Engineer: The target is an HU domain-containing protein from Flavobacteriales: MAVQFKMIPKKNNLTSPPEVKYYPCAVSQGEVNLDDLARIVASRTTMSRPDCFGVIMALSDVIGESLANGNIVRVDNLGTFQLNLTGTPADSDAVIGKSNIKEAKINYRPSKELKNRMKKITYKRIR

The starting minibinder is: SYSEEEKRALIKRLRRIIKRPRKRIRELRNDPEKAGSEETQEQIELIEEVISLLEQLIRMLRAQ

The predicted pose of the binder on its target:
């Protein structure tokens, strides 16, 4: 199991003389969709494929509702989800402030377990 | 979002779904030919993680 990558040239015009350096760039091998996830989890557990599919869908919905209610959501071994607000500044603390909100963005922080797994992955250069 | 009736039905289904993995762990731990192997312990750990996630999902649904 390896993350495929290739070396991409980038020209640095800020140096004198200009330099070209090569940076590693990940190349995705494909997408694992919900149906694929359900099949894989079912094959590794005693759960049926329809039950795995339903549980994953339910988890997604519950995370969204919990965030919309103002909660931080922690899914053990996966990570945490939290809303961050973006918006415009107000002139004082005395304003109501709702009109200053532009949007809510979901901030995902991977679990320590998942981050540690990423430190052990291998890489394969493609041409 | 889920209605109160939909939440109750989902929680009931999740509690049913958990029964088979829990039974499987008891079977693996009680089987003298399998209980000592590293492979069996790895399988038990995987199933325990699944049960933990299902229990968390139930708790999140009950908190809503």
């Amino acid at each position: 199991m390896a993350v495929q990558f290739k070396m991409i040239p980038k020209k640095n015009n800020l140096t004198s003389p200009p330099e070209v350096k090569y940076y590693p760039c990940a190349v995705s091998q494909g997408e694992v969709n919900l149906d694929d996830l359900a099949r894989i989890v079912a094959s590794r557990t005693t759960m049926s494929r329809p039950d795995c599919f339903g549980v994953i869908m339910a988890l997604s919905d519950v995370i969204g509702e919990s965030l919309a209610n103002g909660n931080i959501v922690r899914v053990d071994n996966l990570g945490t989800f939290q809303l961050n607000l973006t918006g415009t500044p107000a002139d004082s603390d005395a304003v109501i402030g709702k009109s200053n909100i532009k949007e809510a963005k979901i901030n995902y922080r991977p679990s320590k377990e998942l981050k540690n797994r990423m430190k052990k992955i291998t890489y394969k250069r493609i041409r | 979002s889920y209605s109160e009736e939909e939440k109750r039905a989902l929680i009931k289904r999740l509690r049913r779904i958990i029964k088979r993995p829990r039974k499987r762990i008891r079977e693996l731990r009680n089987d003298p030919e399998k209980a000592g192997s590293e492979e069996t312990q790895e399988q038990i750990e995987l199933i325990e993680e699944v049960i933990s996630l299902l229990e968390q999902l139930i708790r999140m649904l009950r908190a809503q």

Analyst: All structures and binding outcomes here are computed, not measured.

Engineer: What does P21->L do in the binder's first helix?

Analyst: It is predicted to stabilize the complex. The starting design has no reliable placement on the target, whereas L21 settles against target M47. Leucine offers methionine a nonpolar partner, and removing proline probably also steadies the helix. This candidate becomes the running best.

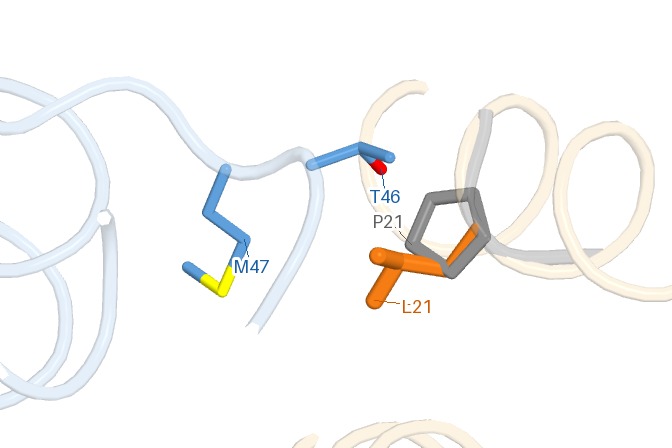
P21->L beside target T46 and M47, with the old side chain gray, the new one orange and target residues blue. Dashes in these pictures mark polar contacts in a single prediction; the text counts only contacts that most of the models share.

Engineer: What about S1->D + L21->M + Q43->N + L57->H?

Analyst: Predicted affinity falls sharply. In the running best, L57 rests on target L59 and V62, L21 meets M47, S1 hydrogen-bonds to E65 through backbone, and Q43 grazes R44. The candidate has no dependable pose. Polar histidine may suit the nonpolar patch poorly, but any of the swaps could contribute.

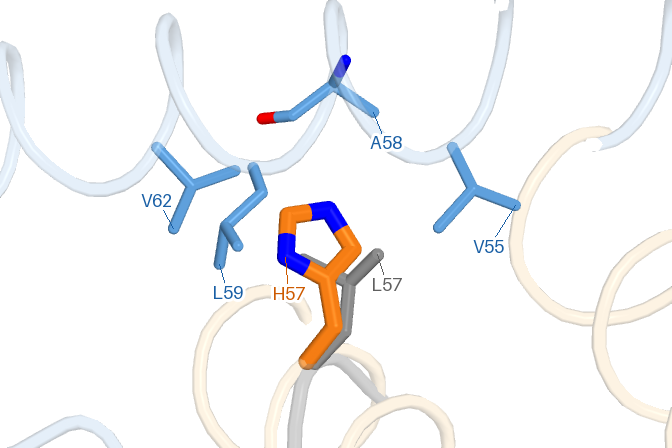
L57->H laid onto the earlier pose, near target A58, L59 and V62.

Engineer: And L10->E + L21->H + Q56->I?

Analyst: That candidate comes out far behind in the prediction, with its placement uncertain. Isoleucine's side chain cannot replace Q56's hydrogen bonds to the backbone of target R74 and D76. The other swaps put polar groups where leucines met target M47 and brushed A58, which may add to the cost.

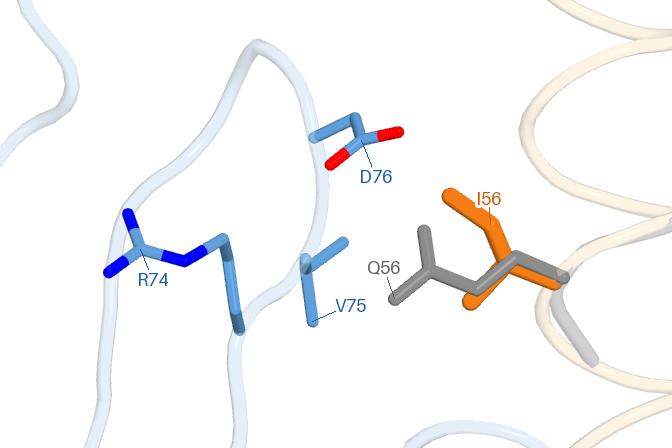
Q56->I laid onto the earlier pose, near target R74, V75 and D76.

Engineer: How does L10->V + L46->H fare?

Analyst: It is expected to reduce affinity. L46, in the second helix, lies against target R44 and T45, while L10 only skims A58. No clear pose survives the swaps. Histidine may cover the nonpolar parts of R44 and T45 less well, though its effect is not isolated.

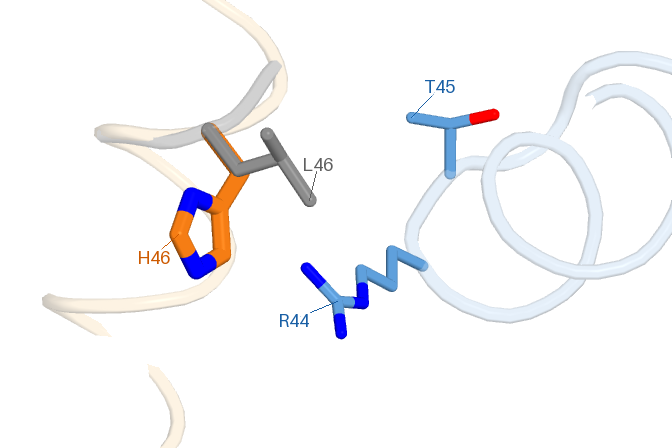
L46->H beside target R44 and T45.

Engineer: Take Y2->M + Q56->L + L57->F.

Analyst: This candidate is predicted to bind more weakly, and its position is unresolved. It gives up the groups that hydrogen-bond from Y2 to target D61 and from Q56 to the backbone of R74 and D76. Phenylalanine might also be too bulky where L57 meets target L59 and V62.

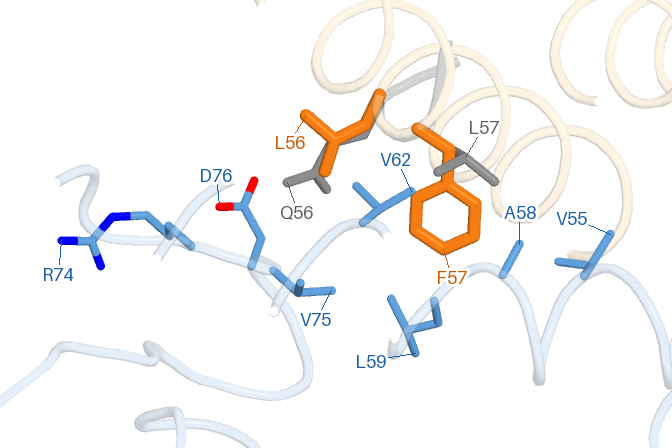
L57->F and Q56->L near target L59, V62, R74 and D76.

Engineer: What happens with L21->F + I47->V?

Analyst: The pair is predicted to destabilize the complex. L21's contact with target M47 and I47's with target T45 give way to an uncertain pose. Both replacements are nonpolar, so shape may matter. Methionine, histidine and phenylalanine at 21 have all come out behind, though always with other swaps.

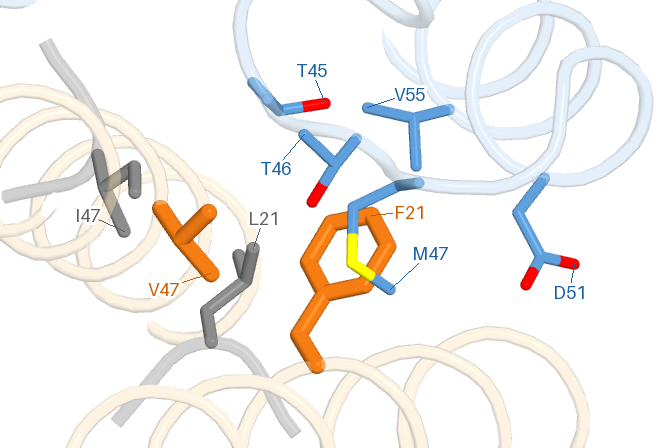
L21->F and I47->V near target T45, T46 and M47.

Engineer: And R24->Q + L46->F?

Analyst: Predicted affinity rises substantially. R24 leaned on target T46; Q24 touches both T45 and T46 and hydrogen-bonds to the T46 backbone. F46 keeps leucine's contacts with target R44 and T45 and also reaches V41. Elsewhere, binder Y2 gains target A58 and binder Q64 gains V62, while I47 loses its hold on T45. The broader nonpolar ring and the new bond plausibly both help. This is the new running best.

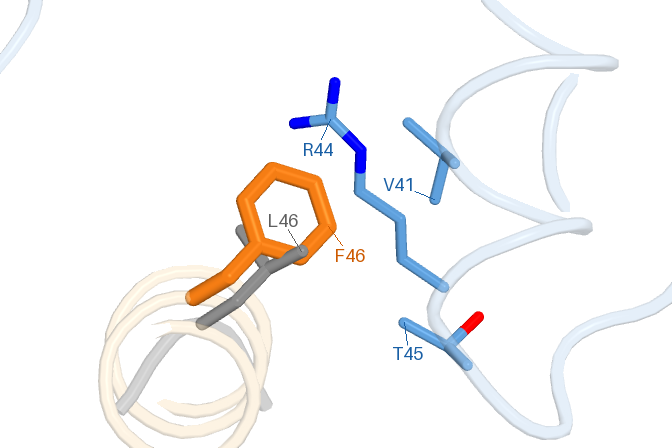
L46->F beside target V41, R44 and T45.

Engineer: What comes of E49->G + Q56->N + Q64->L?

Analyst: The set is expected to enhance affinity. At the binder's tail, L64 trades glutamine's hydrogen bond to target E65 for nonpolar contact, still touching V62. N56 bonds to and rests on target D76, where Q56 bonded to the R74 and D76 backbone and touched V75. G49 only grazes target N77, giving up a salt bridge to R117, and Y2 loses target A58 and D61. With those losses, the contacts don't readily explain the gain. All three swaps join the running best.

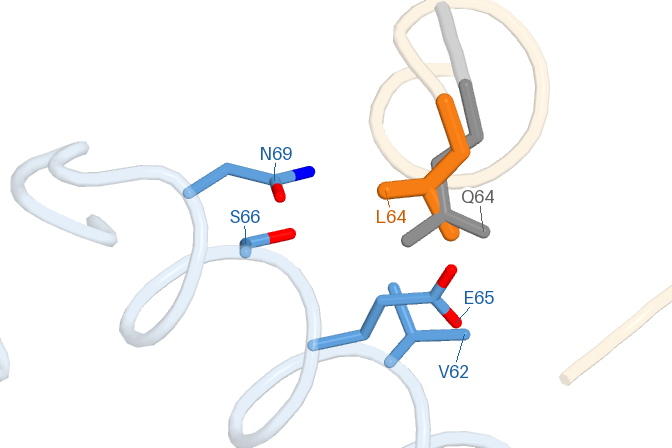
Q64->L near target V62, E65, S66 and N69.

Engineer: Consider I17->L + Q24->K + L54->F + L64->K.

Analyst: Predicted binding is much weaker, with no trustworthy placement. The swaps disturb I17 on target M47 and D51, Q24 on T45 and T46, L54 on V55, and L64 on V62 and E65. Lysine lacks the amide with which Q24 bonds to target backbone, and phenylalanine could crowd V55, but the causes can't be separated.

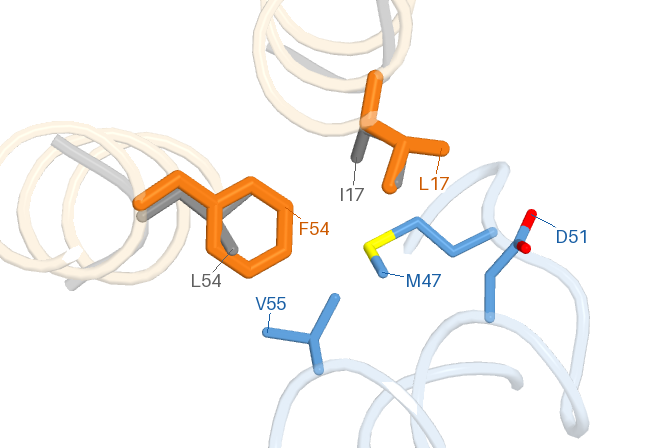
I17->L and L54->F near target M47, D51 and V55.

Engineer: How about E27->R + Q43->R?

Analyst: Predicted affinity is essentially unchanged. Binder position 27, in the first helix, has no lasting target contact with either charge. R43 lies against target R44, replacing Q43's hydrogen bond to its backbone, and Y2 regains target D61. The running best stays.

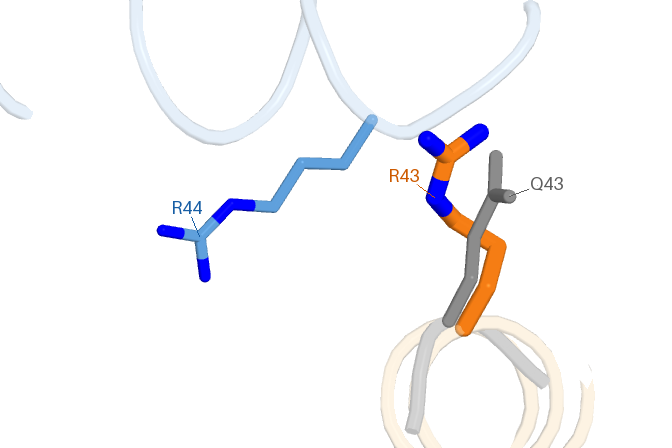
Q43->R beside target R44.

Engineer: And Q43->R alone?

Analyst: It comes out level in the prediction. The same trade at target R44, a backbone hydrogen bond for side-chain contact, appears to be an even one, so the swap is not kept here.

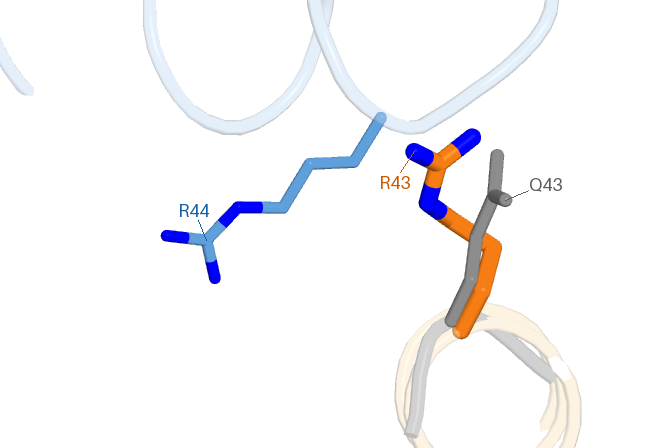
Q43->R on its own, beside target R44.

Engineer: What about L10->V + R20->S + L57->Q + M60->Q?

Analyst: That is predicted to destabilize the complex severely, leaving the pose in doubt. L10 and R20 only brush target A58 and T46, but L57 covers A58, L59 and V62, and M60 also meets V62. Two polar amides on that nonpolar surface are the likeliest problem, since burying them costs hydrogen bonds to water.

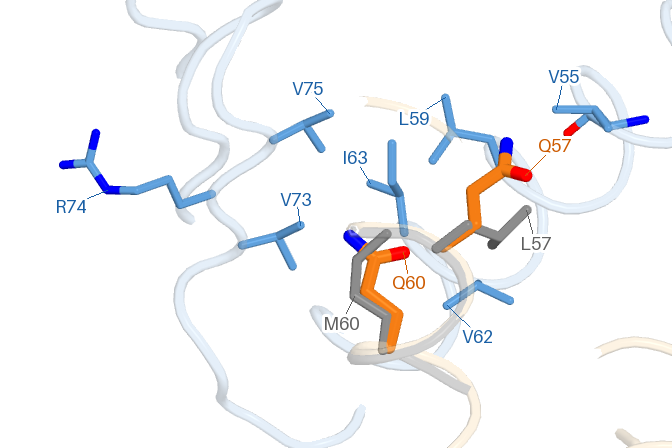
L57->Q and M60->Q laid onto the earlier pose, near target L59, V62 and V73.

Engineer: How does Q43->R + L53->V + N56->S + M60->L do?

Analyst: It is predicted to bind more tightly. V53 sits on target V75, where L53 sat on L59. S56 keeps a hydrogen bond to target D76, adds one to its backbone and touches V75. L60 extends methionine's contact with target V62 to V73, and binder S52 now meets D76. R43 again lies on target R44; as it was neutral alone, the gain probably comes from the other swaps fitting the target's strand more closely. All four enter the running best.

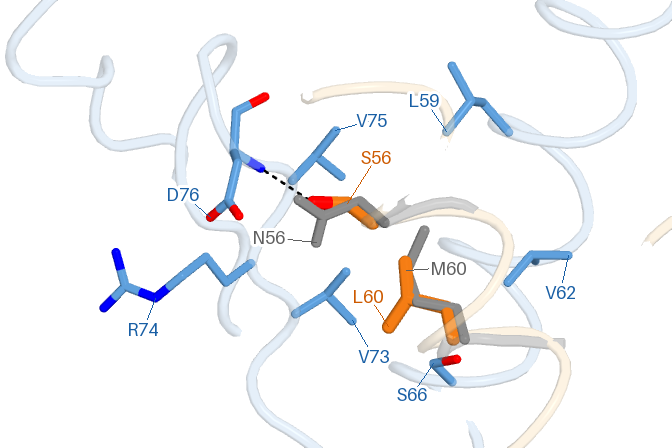
M60->L and N56->S near target V62, V73, V75 and D76.

Engineer: Suppose we take L14->V + Q24->N + I47->L + L64->N.

Analyst: Predicted affinity drops steeply. The shorter N24 still touches target T46 but loses T45 and the bonds to the R44 and T46 backbone. N64 leaves target V62 and E65 to hydrogen-bond with S66 and N69. V14 loses a faint contact with target V55, F46 loses V41, and L57 loses V62. L47 does settle on target T45, and Y2 on A58 and D61, but these gains apparently cannot replace the lost anchors.

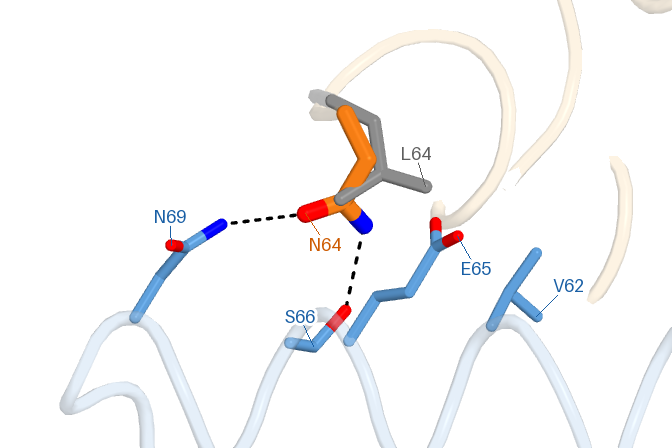
L64->N near target V62, E65, S66 and N69.

Engineer: And R13->Y + L14->Q + R43->M?

Analyst: This candidate comes out behind in the prediction. In the first helix, R13's salt bridge to target D51 becomes a hydrogen bond from uncharged tyrosine, probably a weaker pairing. Q14 skims target V55 as leucine did, and M43 loses steady contact with R44, which may also matter.

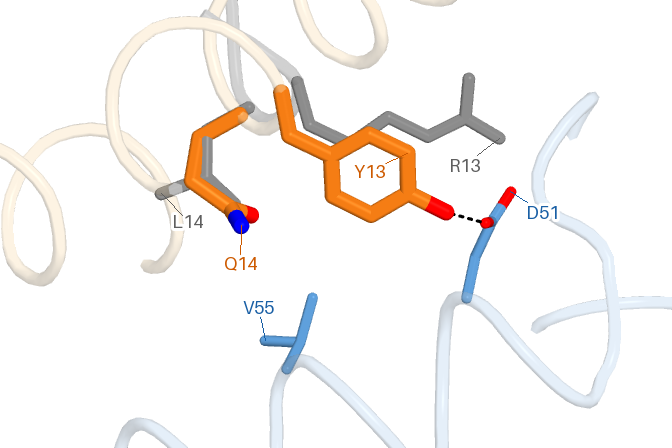
R13->Y and L14->Q near target D51 and V55.

Engineer: What does S1->A + L57->N give?

Analyst: It is expected to reduce affinity greatly, and no convincing pose remains. S1 hardly reaches target E65, so suspicion falls on replacing L57 over A58, L59 and V62. That fits the earlier candidates with polar residues at 57.

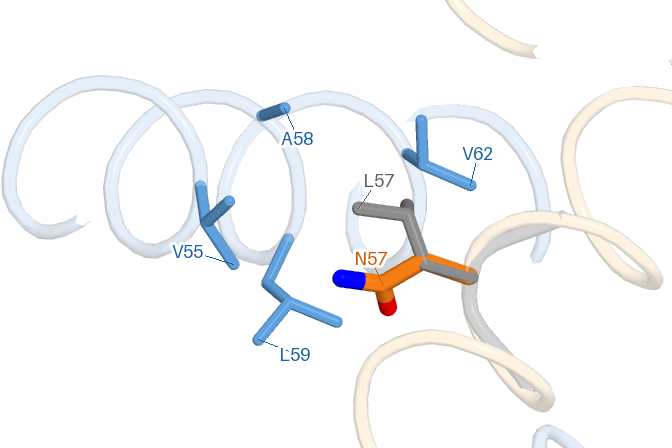
L57->N laid onto the earlier pose, near target A58, L59 and V62.

Engineer: What about V50->A + V53->A?

Analyst: The prediction puts it far behind. In the second helix, A50 loses valine's light contact with target V41 and M47. A53 only grazes target V75 and D76, where V53 sat firmly on V75, and S52 loses D76. Alanine probably leaves these spaces underfilled.

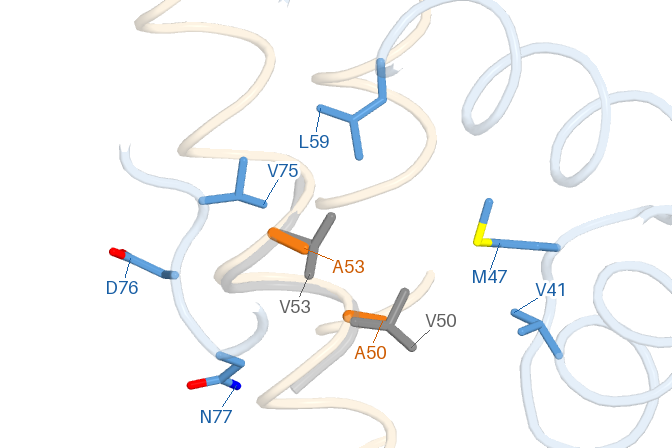
V53->A and V50->A near target V41, M47, V75 and D76.

Engineer: And L14->F + R20->H + R43->Q + I47->N?

Analyst: The candidate is predicted to bind far more weakly. F14 makes fuller contact with target V55, Q43 recovers its bond to the R44 backbone, and H20 and N47 stay as marginal as their predecessors. Yet Q24 loses target T45 and its own bond to R44, and S52 loses D76. That suggests a shifted fit, though these contacts hardly explain so large a fall.

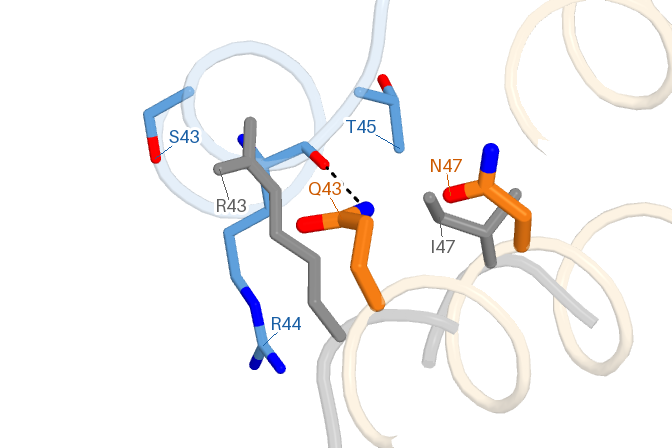
R43->Q and I47->N near target S43, R44 and T45.

Engineer: How does Y2->H + L60->F fare?

Analyst: Predicted affinity falls a long way. H2 loses tyrosine's contact with target V62. F60 keeps target V62 and V73 and adds L59, R74 and V75, so touching more residues need not help. The ring may crowd the site, or losing Y2 may be the cost.

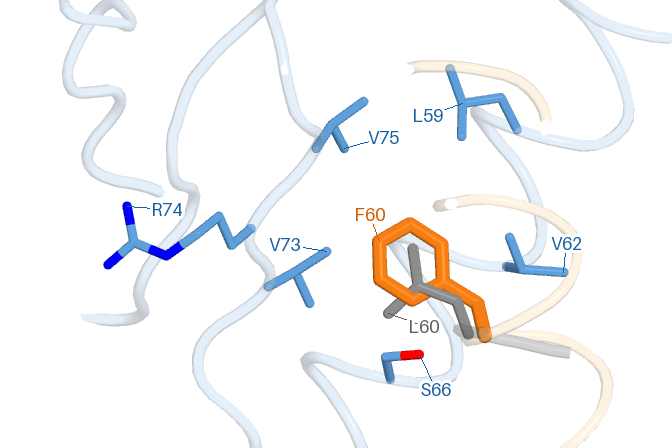
L60->F near target L59, V62, V73, R74 and V75.

Engineer: Which design is best overall?

Analyst: The one carrying P21->L + R24->Q + Q43->R + L46->F + E49->G + L53->V + Q56->S + M60->L + Q64->L. It comes out far ahead of the start, with a confidently predicted interface: SYSEEEKRALIKRLRRIIKRLRKQIRELRNDPEKAGSEETQERIEFIEGVISVLESLIRLLRAL

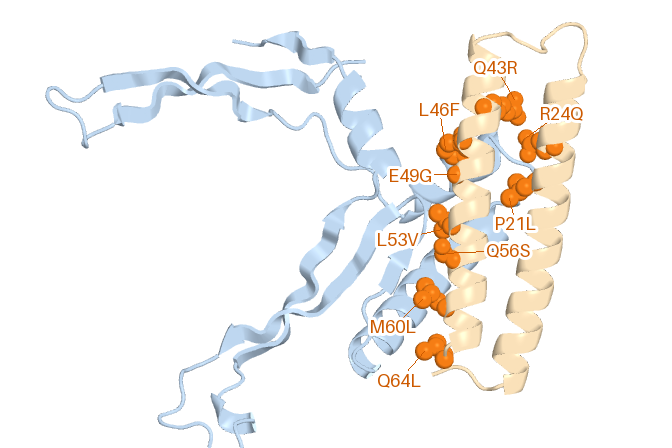
The whole final complex, target pale blue and binder pale orange, with side chains that differ from the start as orange spheres.

Engineer: So what does this target want from a binder?

Analyst: The predictions favor nonpolar cover on two patches. Binder I17, L21 and F46 cover target V41, R44, T45 and M47. Binder V53, L54, L57, L60, L61 and L64 cover the surface formed by target V55, A58, L59, V62, V73 and V75, with Y2 also on V62.

Around these, they favor well-placed polar groups: a positive charge at 13 for target D51, glutamine's reach at 24 for the R44 and T46 backbone, a small hydrogen-bonding residue at 56 for D76, and R59 for the R74 backbone. Position 43 accepts glutamine or arginine.

They disfavor proline at 21, polar residues at 57, 60 or 64, alanines at 50 and 53, and aromatic rings at 21, 54, 57 or 60. Only the swaps to L21 and R43 appear alone, so the other preferences are inferred from combinations.